The starting design is a nanobody of 114 residues, set against a VOC domain-containing protein.

Target sequence: MAKLNHIGIYVKNLEKSLAFYDEVFGFKVIHTFTSGEAKMSMIDIGGGVLELIQRPGSPAAPPDGNWCHMAIHDPQFDETLDKIEKMGFATRKITIPDGNRLCFFSDPDGHVIEIMEKGI

Starting nanobody: QVQLQESGGGLVQAGGSLRLSCAASGSTDGITGMGWYRQAPGKQREFVAISLRKGGLYAGSVKGRFTISRDNAKNTVYLQMNSLEPEDTAVYYCNVEQGVRDYWGQGTQVTVSA

Folding the sequences together gives this model.
Amino acid sequence: MAKLNHIGIYVKNLEKSLAFYDEVFGFKVIHTFTSGEAKMSMIDIGGGVLELIQRPGSPAAPPDGNWCHMAIHDPQFDETLDKIEKMGFATRKITIPDGNRLCFFSDPDGHVIEIMEKGI
Amino acid sequence: QVQLQESGGGLVQAGGSLRLSCAASGSTDGITGMGWYRQAPGKQREFVAISLRKGGLYAGSVKGRFTISRDNAKNTVYLQMNSLEPEDTAVYYCNVEQGVRDYWGQGTQVTVSA
């Protein structure tokens, strides 16, 4: 049976992105490797793997035209939200009809992240 | 356009301290991050720290020893470097982020002797 292995995103600076995901969520590196001029780190996101890819000319995420995002169920929702806001990231907060609170923000390269107080 | 003026580099013995400064001038509206990268001889430029609106991010190798701070009224970022080690020897470059643009200083040499 086919299974999701990982999702890859491009970043301008690998160590800066690693610092961001560690500071915001505590996500830790599983594995780091290189291929040519590209550097990659796999980070454990708590039920999956996110691959951070730094290569010459790494593209930024599309501005405002979010056709995808990563959603993280974060039991420490208020603590994480406070951290993001203190860092100065713009947030968009939504409460859906069942009372679940959501917050959308972007990582340093513009990749959209949603945090959810309650899982699906 | 943004112009950057760095200062504070020099020679110091291991275990010592230095404080780097970088002042941004010109069209400074919309600056989001101010920070530092470094490049040792024969190595790639690497991330050191960045001050965001509040708080900052640090490379693992400097966390706990370096402190970044920012004076928004002066558009100036500071890097307090404590417990310096010979491995911290590098040219340190100020970096300022403004929208999709990055601005870079000319670099200041930091040398840590054993």
């Amino acid at each position: 049976m086919a299974k999701l292995n990982h999702i890859g995103i491009y970043v301008k600076n690998l160590e800066k992105s690693l610092a961001f995901y560690d500071e915001v969520f505590g996500f830790k590196v599983i594995h780091t490797f290189t291929s040519g001029e590209a550097k990659m780190s796999m980070i454990d996101i708590g039920g999956g793997v996110l691959e951070l890819i730094q290569r010459p000319g790494s593209p930024a995420a599309p501005p405002d035209g979010n056709w995808c995002h990563m959603a993280i169920h974060d039991p420490q929702f208020d603590e994480t939200l406070d951290k993001i806001e203190k860092m100065g990231f713009a947030t968009r907060k939504i409460t859906i009809p069942d009372g679940n609170r959501l917050c959308f923000f972007s990582d340093p390269d513009g990749h959209v992240i949603e945090i959810m107080e309650k899982g699906i | 356009q943004v112009q950057l003026q760095e200062s504070g580099g020099g020679l110091v013995q291991a275990g010592g301290s230095l404080r780097l400064s970088c002042a941004a001038s010109g069209s400074t509206d919309g600056i989001t991050g101010m920070g530092w990268y470094r490049q040792a001889p024969g190595k790639q430029r690497e991330f050191v720290a960045i001050s965001l609106r509040k708080g900052g991010l640090y490379a693992g190798s400097v966390k706990g020893r370096f402190t970044i701070s920012r004076d928004n009224a002066k558009n100036t970022v500071y890097l307090q470097m404590n417990s310096l080690e010979p491995e911290d020897t590098a040219v340190y470059y100020c970096n300022v982020e403004q929208g999709v643009r990055d601005y870079w200083g000319q670099g200041t040499q930091v040398t840590v002797s054993a």

Both chains are numbered sequentially, without an antibody numbering scheme. All structures and outcomes here are computed predictions, with no experimental test behind them.

The nanobody sits against two target helices and nearby loops. Its framework F47 rests on target E15 and K16, and CDR2 supplies I50 against K16, L57 against A19, F20 and E23, and L52 against M87 and F89. Binder R53 and K54 make backbone-to-backbone hydrogen bonds with target M87 and K86. Salt bridges join binder E97 to target K16 and binder K63 to target E23, while binder E46 lies near the like charge of target E15. Substitutions are always in the binder, and the residues they touch belong to the target.

The first round changes L to V at position 57, where the CDR2 leucine lies against A19, F20 and E23. The predicted binding outlook is strongly negative, and the variant finds no reliable placement on the target. Valine is also hydrophobic, but it is shorter and branches nearer the backbone, so it probably cannot reach the helix surface that leucine covers.

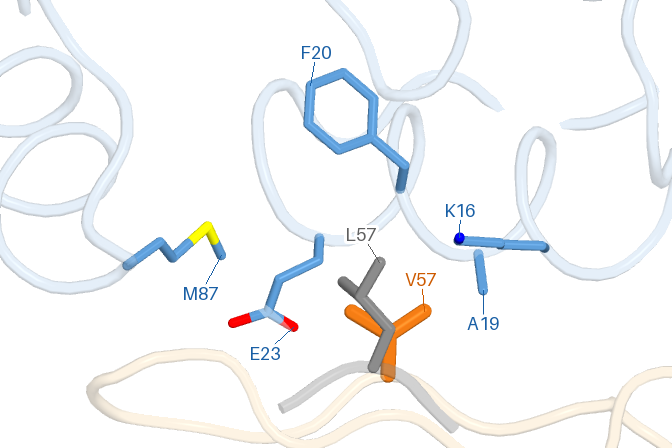
L to V at position 57 near target A19, F20 and E23, with the old side chain in gray, the new one in orange and target residues in blue. In every panel, a dashed line is a polar contact in that particular model; only those that persist from model to model count as bonds in the text.

Round two combines R to F at position 53, L to Y at 57 and V to F at 100. R53 bonds to the M87 backbone and touches G88, L57 covers A19, F20 and E23, and V100 in CDR3 has no lasting contact. Relative to the starting design, predicted binding deteriorates sharply, and no dependable complex emerges. Tyrosine may be too bulky for the leucine's place, but any of the three aromatics could be responsible.

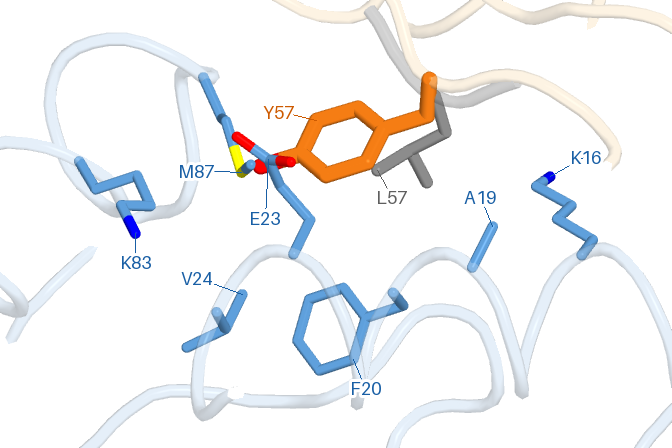
L to Y at position 57, overlaid on the earlier design's pose, near target A19, F20 and E23.

Round three makes L to V at position 52, G to T at 55 and E to M at 97. L52 touches M87 and F89, G55 has no stable partner, and E97 pairs with K16. The variant likely ranks far below the starting design as a binder, and its position on the target is uncertain. Methionine cannot keep the salt bridge and valine offers less hydrophobic surface, though the separate costs are unknown.

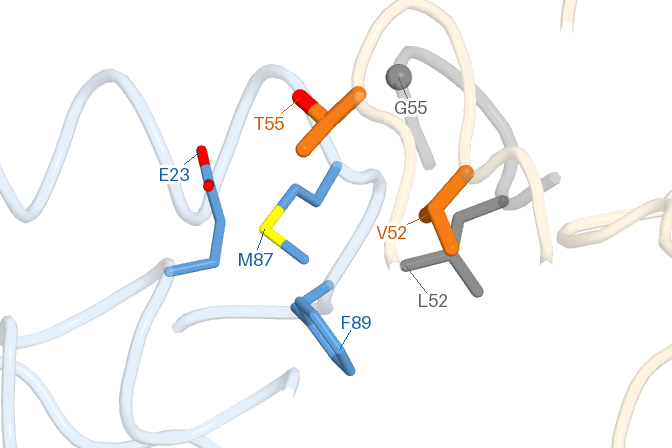
L to V at position 52 and G to T at 55, near target E23, M87 and F89.

Round four changes K to E at position 54, where the lysine lies against K86 and bonds to its backbone. The model suggests that this variant may well bind more avidly, and it becomes the best design so far. Glutamate keeps the same contacts. No new salt bridge appears, but replacing a positive charge beside a target lysine with a negative one probably relieves repulsion.

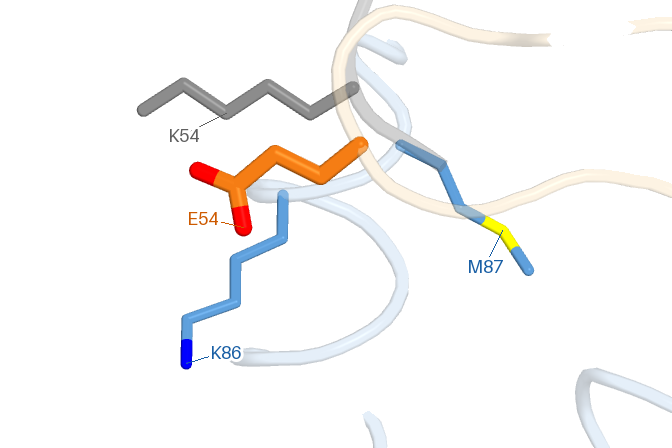
K to E at position 54, beside target K86 and M87.

Round five tries L to N at position 57, again replacing the leucine on A19, F20 and E23. In predicted binding, the advantage goes to the best design so far by a wide margin, and the variant has no well-defined docking position. Asparagine is close to leucine in size but polar, which suggests that this patch needs hydrophobic character as well as reach.

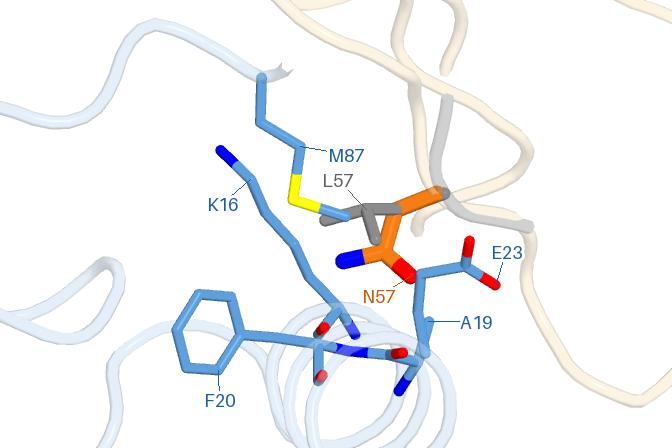
N in place of L at position 57, overlaid on the earlier design's pose, near target A19, F20 and E23.

Round six changes R to K at position 53. In the best design so far, the arginine bonds to the backbones of E85 and M87 and touches G88. The variant is predicted to keep about the same affinity and is not carried forward. Lysine retains the M87 and G88 contacts but loses the bond to E85, which therefore seems to contribute little.

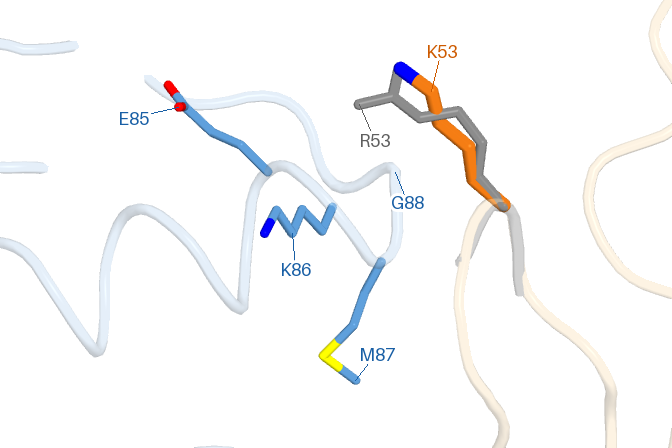
R to K at position 53, beside target E85, K86, M87 and G88.

Round seven changes D to F at position 102, a CDR3 aspartate that only grazes K12. The computed binding outlook is strongly negative, with no trustworthy pose. Such a light contact does not explain so large a loss. Possibly the negative charge near K12 matters, or phenylalanine disturbs the shape of CDR3.

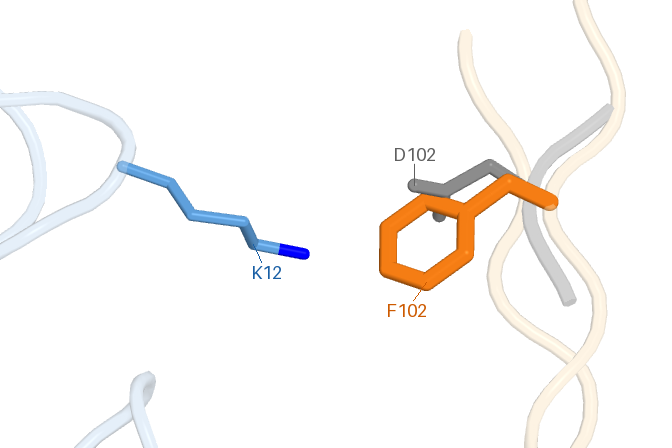
D to F at position 102, overlaid on the earlier design's pose, near target K12.

Round eight changes A to H at position 59, where the CDR2 alanine rests against E15. Predicted binding persists essentially unchanged, so alanine stays. Histidine touches the same residue, suggesting room for a larger side chain but no benefit from this one.

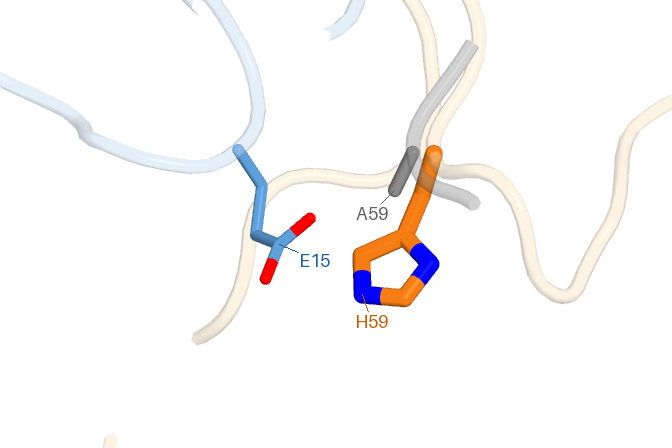
A to H at position 59, next to target E15.

Round nine changes L to Y at position 52, where the leucine now contacts only M87. The variant likely ranks above the best design so far as a binder, and it takes over that role with both E54 and Y52. Tyrosine reaches M87 and F89, and its broad ring plausibly suits their methionine and aromatic surfaces. Elsewhere, binder Y37 meets N13, V100 makes a backbone hydrogen bond to K12, and D102 forms a salt bridge with K12, while binder K63 loses one with D22. Some of the gain may thus come from a shift in how the whole nanobody sits.

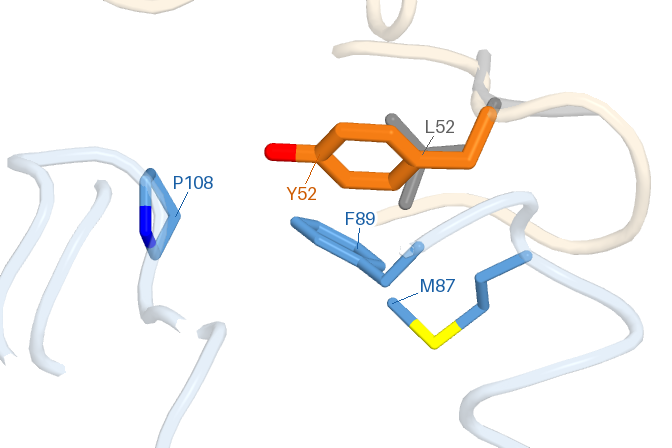
L to Y at position 52, near target M87, F89 and P108.

Round ten combines I to E at position 50, R to T at 53 and V to T at 100. I50 rests on K16, R53 holds E85, M87 and G88, and V100 bonds to K12 and touches target A60. In the model, this variant may well bind less avidly, and it is set aside. E50 gains a salt bridge with K16, but T53 only brushes K86, M87 and G88, and T100 has no persistent partner. Binder Y37 also leaves N13, and binder A59 and G60 leave E15. The new charge pair apparently cannot offset these losses, which cannot be assigned to any one substitution.

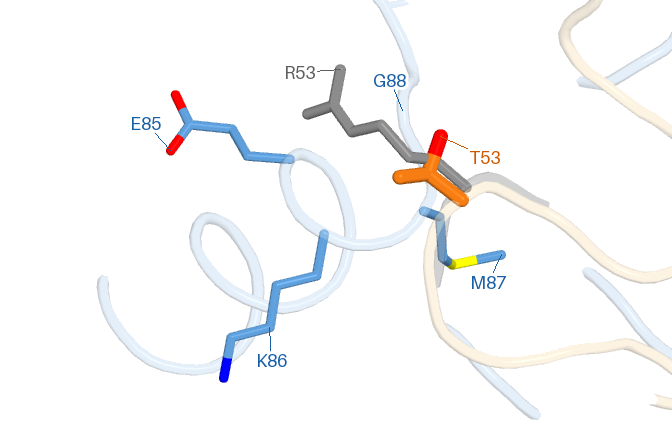
R to T at position 53, beside target E85, K86, M87 and G88.

Round eleven makes L to S at position 57, Y to L at 58 and G to Y at 99. L57 covers its helix patch, while Y58 and G99 make only glancing contact with A19 and P108, respectively. Predicted binding heavily favors the best design so far, and the variant cannot be placed with confidence. Losing the leucine is a plausible cause given the single substitutions there, although the other two changes may contribute.

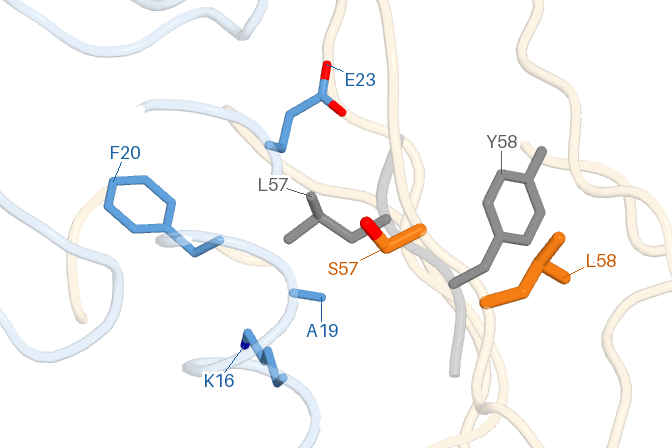
L to S at position 57 and Y to L at 58, near target K16, A19, F20 and E23.

Round twelve changes V to E at position 100, where the valine bonds to K12 and touches target A60. The variant is expected to keep roughly its affinity, and valine is retained. Glutamate finds no steady partner, and binder A59 and G60 lose their contacts with E15. These peripheral interactions appear to be dispensable.

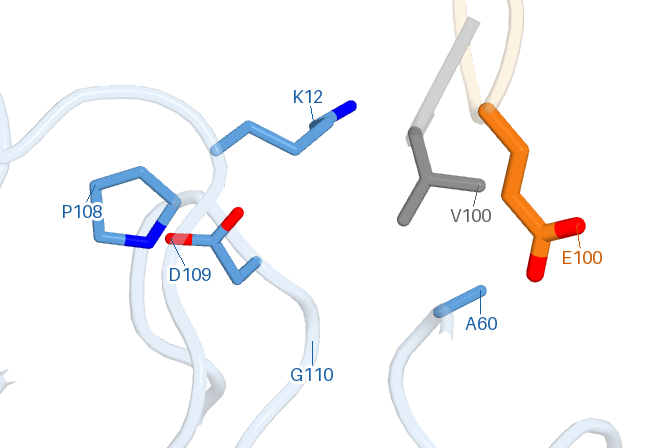
V to E at position 100, near target K12, A60, P108 and D109.

Round thirteen combines R to G at position 53, G to I at 55 and D to E at 102. R53 contacts E85, M87 and G88, G55 has no consistent contact, and D102 forms a salt bridge with K12. The predicted binding outlook is positive, and all three substitutions enter the best design so far. G53 keeps the backbone bond to M87, I55 newly lies against E23 and M87, and E102 touches K12 without a salt bridge. Binder Y52 extends to P108 and V100 meets D109, while the contact of E54 against K86, that of A59 with E15 and the V100 bond to K12 drop away. Isoleucine may help by filling space between the two helices, but this round does not isolate its effect.

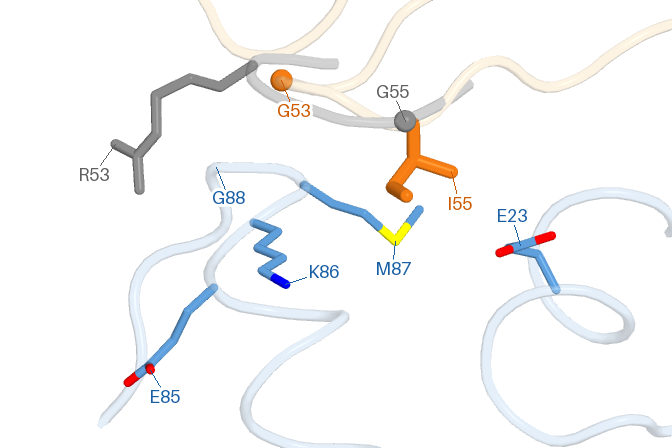
R to G at position 53 and G to I at 55, near target E23, K86, M87 and G88.

Round fourteen changes Y to G at position 52, where the ring lies against M87, F89 and P108. Relative to the best design so far, computed binding deteriorates. Glycine merely skims M87 and G88. Binder E54 and I55 settle against K86, with I55 adding a backbone bond, but Y37, V100 and E102 lose N13, D109 and K12, respectively. The ring probably both covers its own patch and helps seat the rest of the binder.

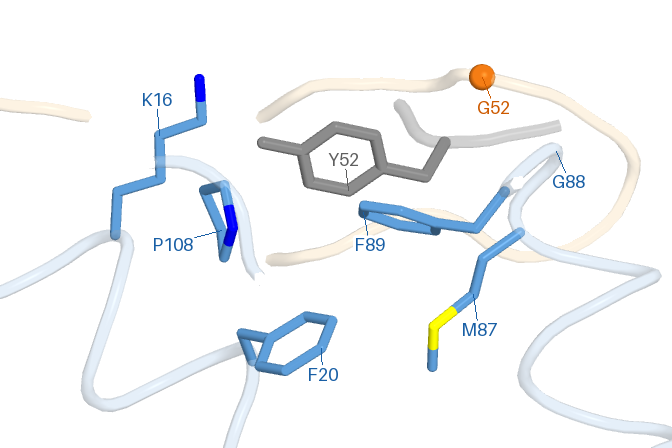
Y to G at position 52, near target M87, G88, F89 and P108.

Round fifteen tries Y to V at position 52, replacing the same ring on M87, F89 and P108. The variant likely ranks below the best design so far as a binder. Valine keeps M87 and F89 but misses P108. Binder E54 and I55 meet K86 and K63 pairs with D22, while the Y37 contact with N13, the G53 bond to M87 and the G60 bond to E15 disappear. A small hydrophobic side chain seems insufficient here.

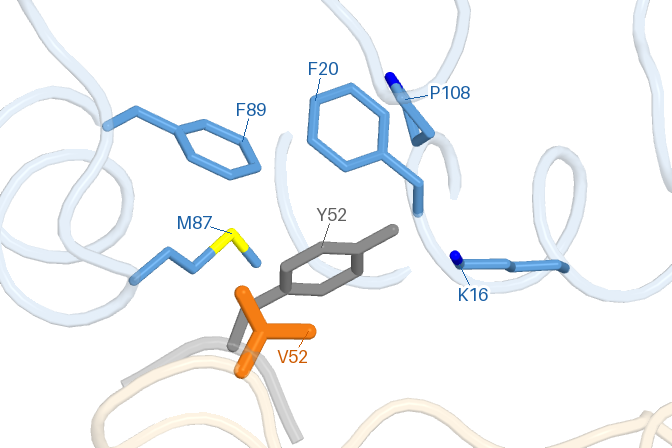
Y to V at position 52, near target M87, F89 and P108.

Round sixteen changes E back to D at position 102, where the glutamate rests against K12. By prediction, the variant may well bind just as before, so glutamate stays. Aspartate restores the salt bridge with K12 and binder V100 regains its bond there, but the backbone bonds from G53 to M87 and E54 to K86 are lost. Either acid appears to serve, which points to positions 53 and 55 as the source of the gain in round thirteen.

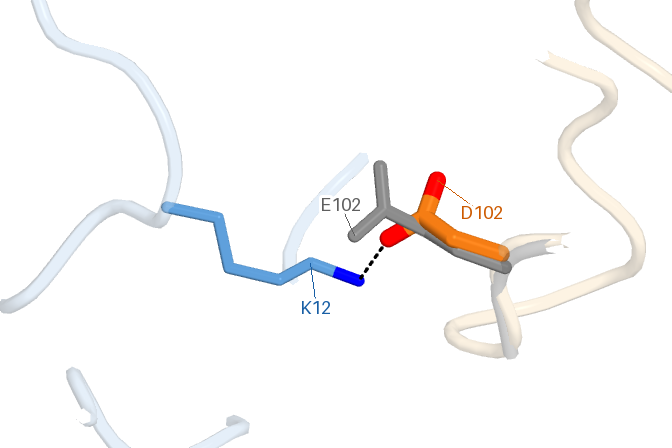
E to D at position 102, beside target K12.

Round seventeen changes Y to H at position 52, whose tyrosine spans M87, F89 and P108. In predicted binding, the advantage goes to the best design so far. Like valine, histidine touches M87 and F89 without reaching P108, and the same new contacts with K86 and D22 appear. Binder Y37, G53 and V100 lose their hold on N13, M87 and D109, respectively. A smaller, more polar ring apparently cannot stand in for tyrosine.

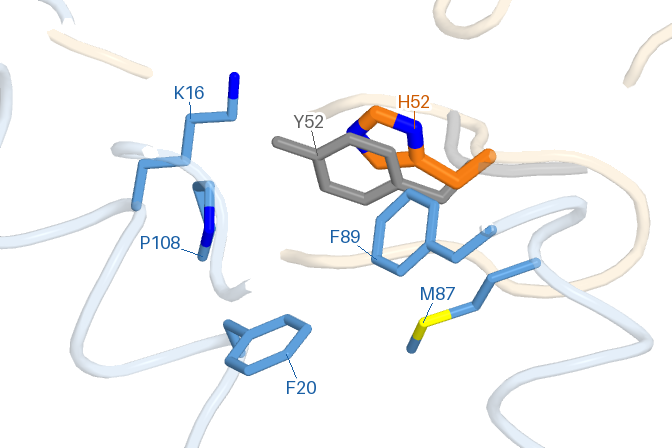
Y to H at position 52, near target M87, F89 and P108.

The best design overall is the one from round thirteen. It differs from the start by L to Y at position 52, R to G at 53, K to E at 54, G to I at 55 and D to E at 102. It is predicted to bind far better than the starting design, and its interface is modelled with confidence.

Final nanobody: QVQLQESGGGLVQAGGSLRLSCAASGSTDGITGMGWYRQAPGKQREFVAISYGEIGLYAGSVKGRFTISRDNAKNTVYLQMNSLEPEDTAVYYCNVEQGVREYWGQGTQVTVSA

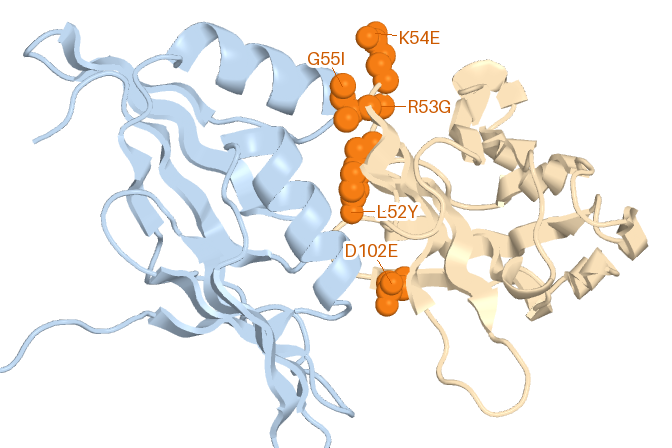
The whole final complex, with the target in pale blue, the binder in pale orange and the side chains that differ from the start as orange spheres.

Against this target, the predictions favor an interface carried mainly by CDR2. They favor leucine at binder position 57, over target A19, F20 and E23, since every variant that replaces it loses a reliable pose. Position 52 does best with a large aromatic, tyrosine, spanning target M87, F89 and P108, and less well with leucine, valine, histidine or glycine. Positions 53 and 54 offer backbone hydrogen bonds to target M87 and K86, with glutamate preferred over lysine at 54. Glycine at 53 and isoleucine at 55, the latter against target E23 and M87, are favored as a pair.

Around that core, the predictions support an acidic residue at binder position 102 near target K12. Binder F47, I50 and E97 remain around target K16, although none is varied alone, and positions 59 and 100 tolerate the single substitutions tried. The changes to avoid are replacing L57, shrinking Y52, restoring a positive charge beside target K86 and putting phenylalanine at 102. An added salt bridge is not enough to favor a design when other contacts are lost with it.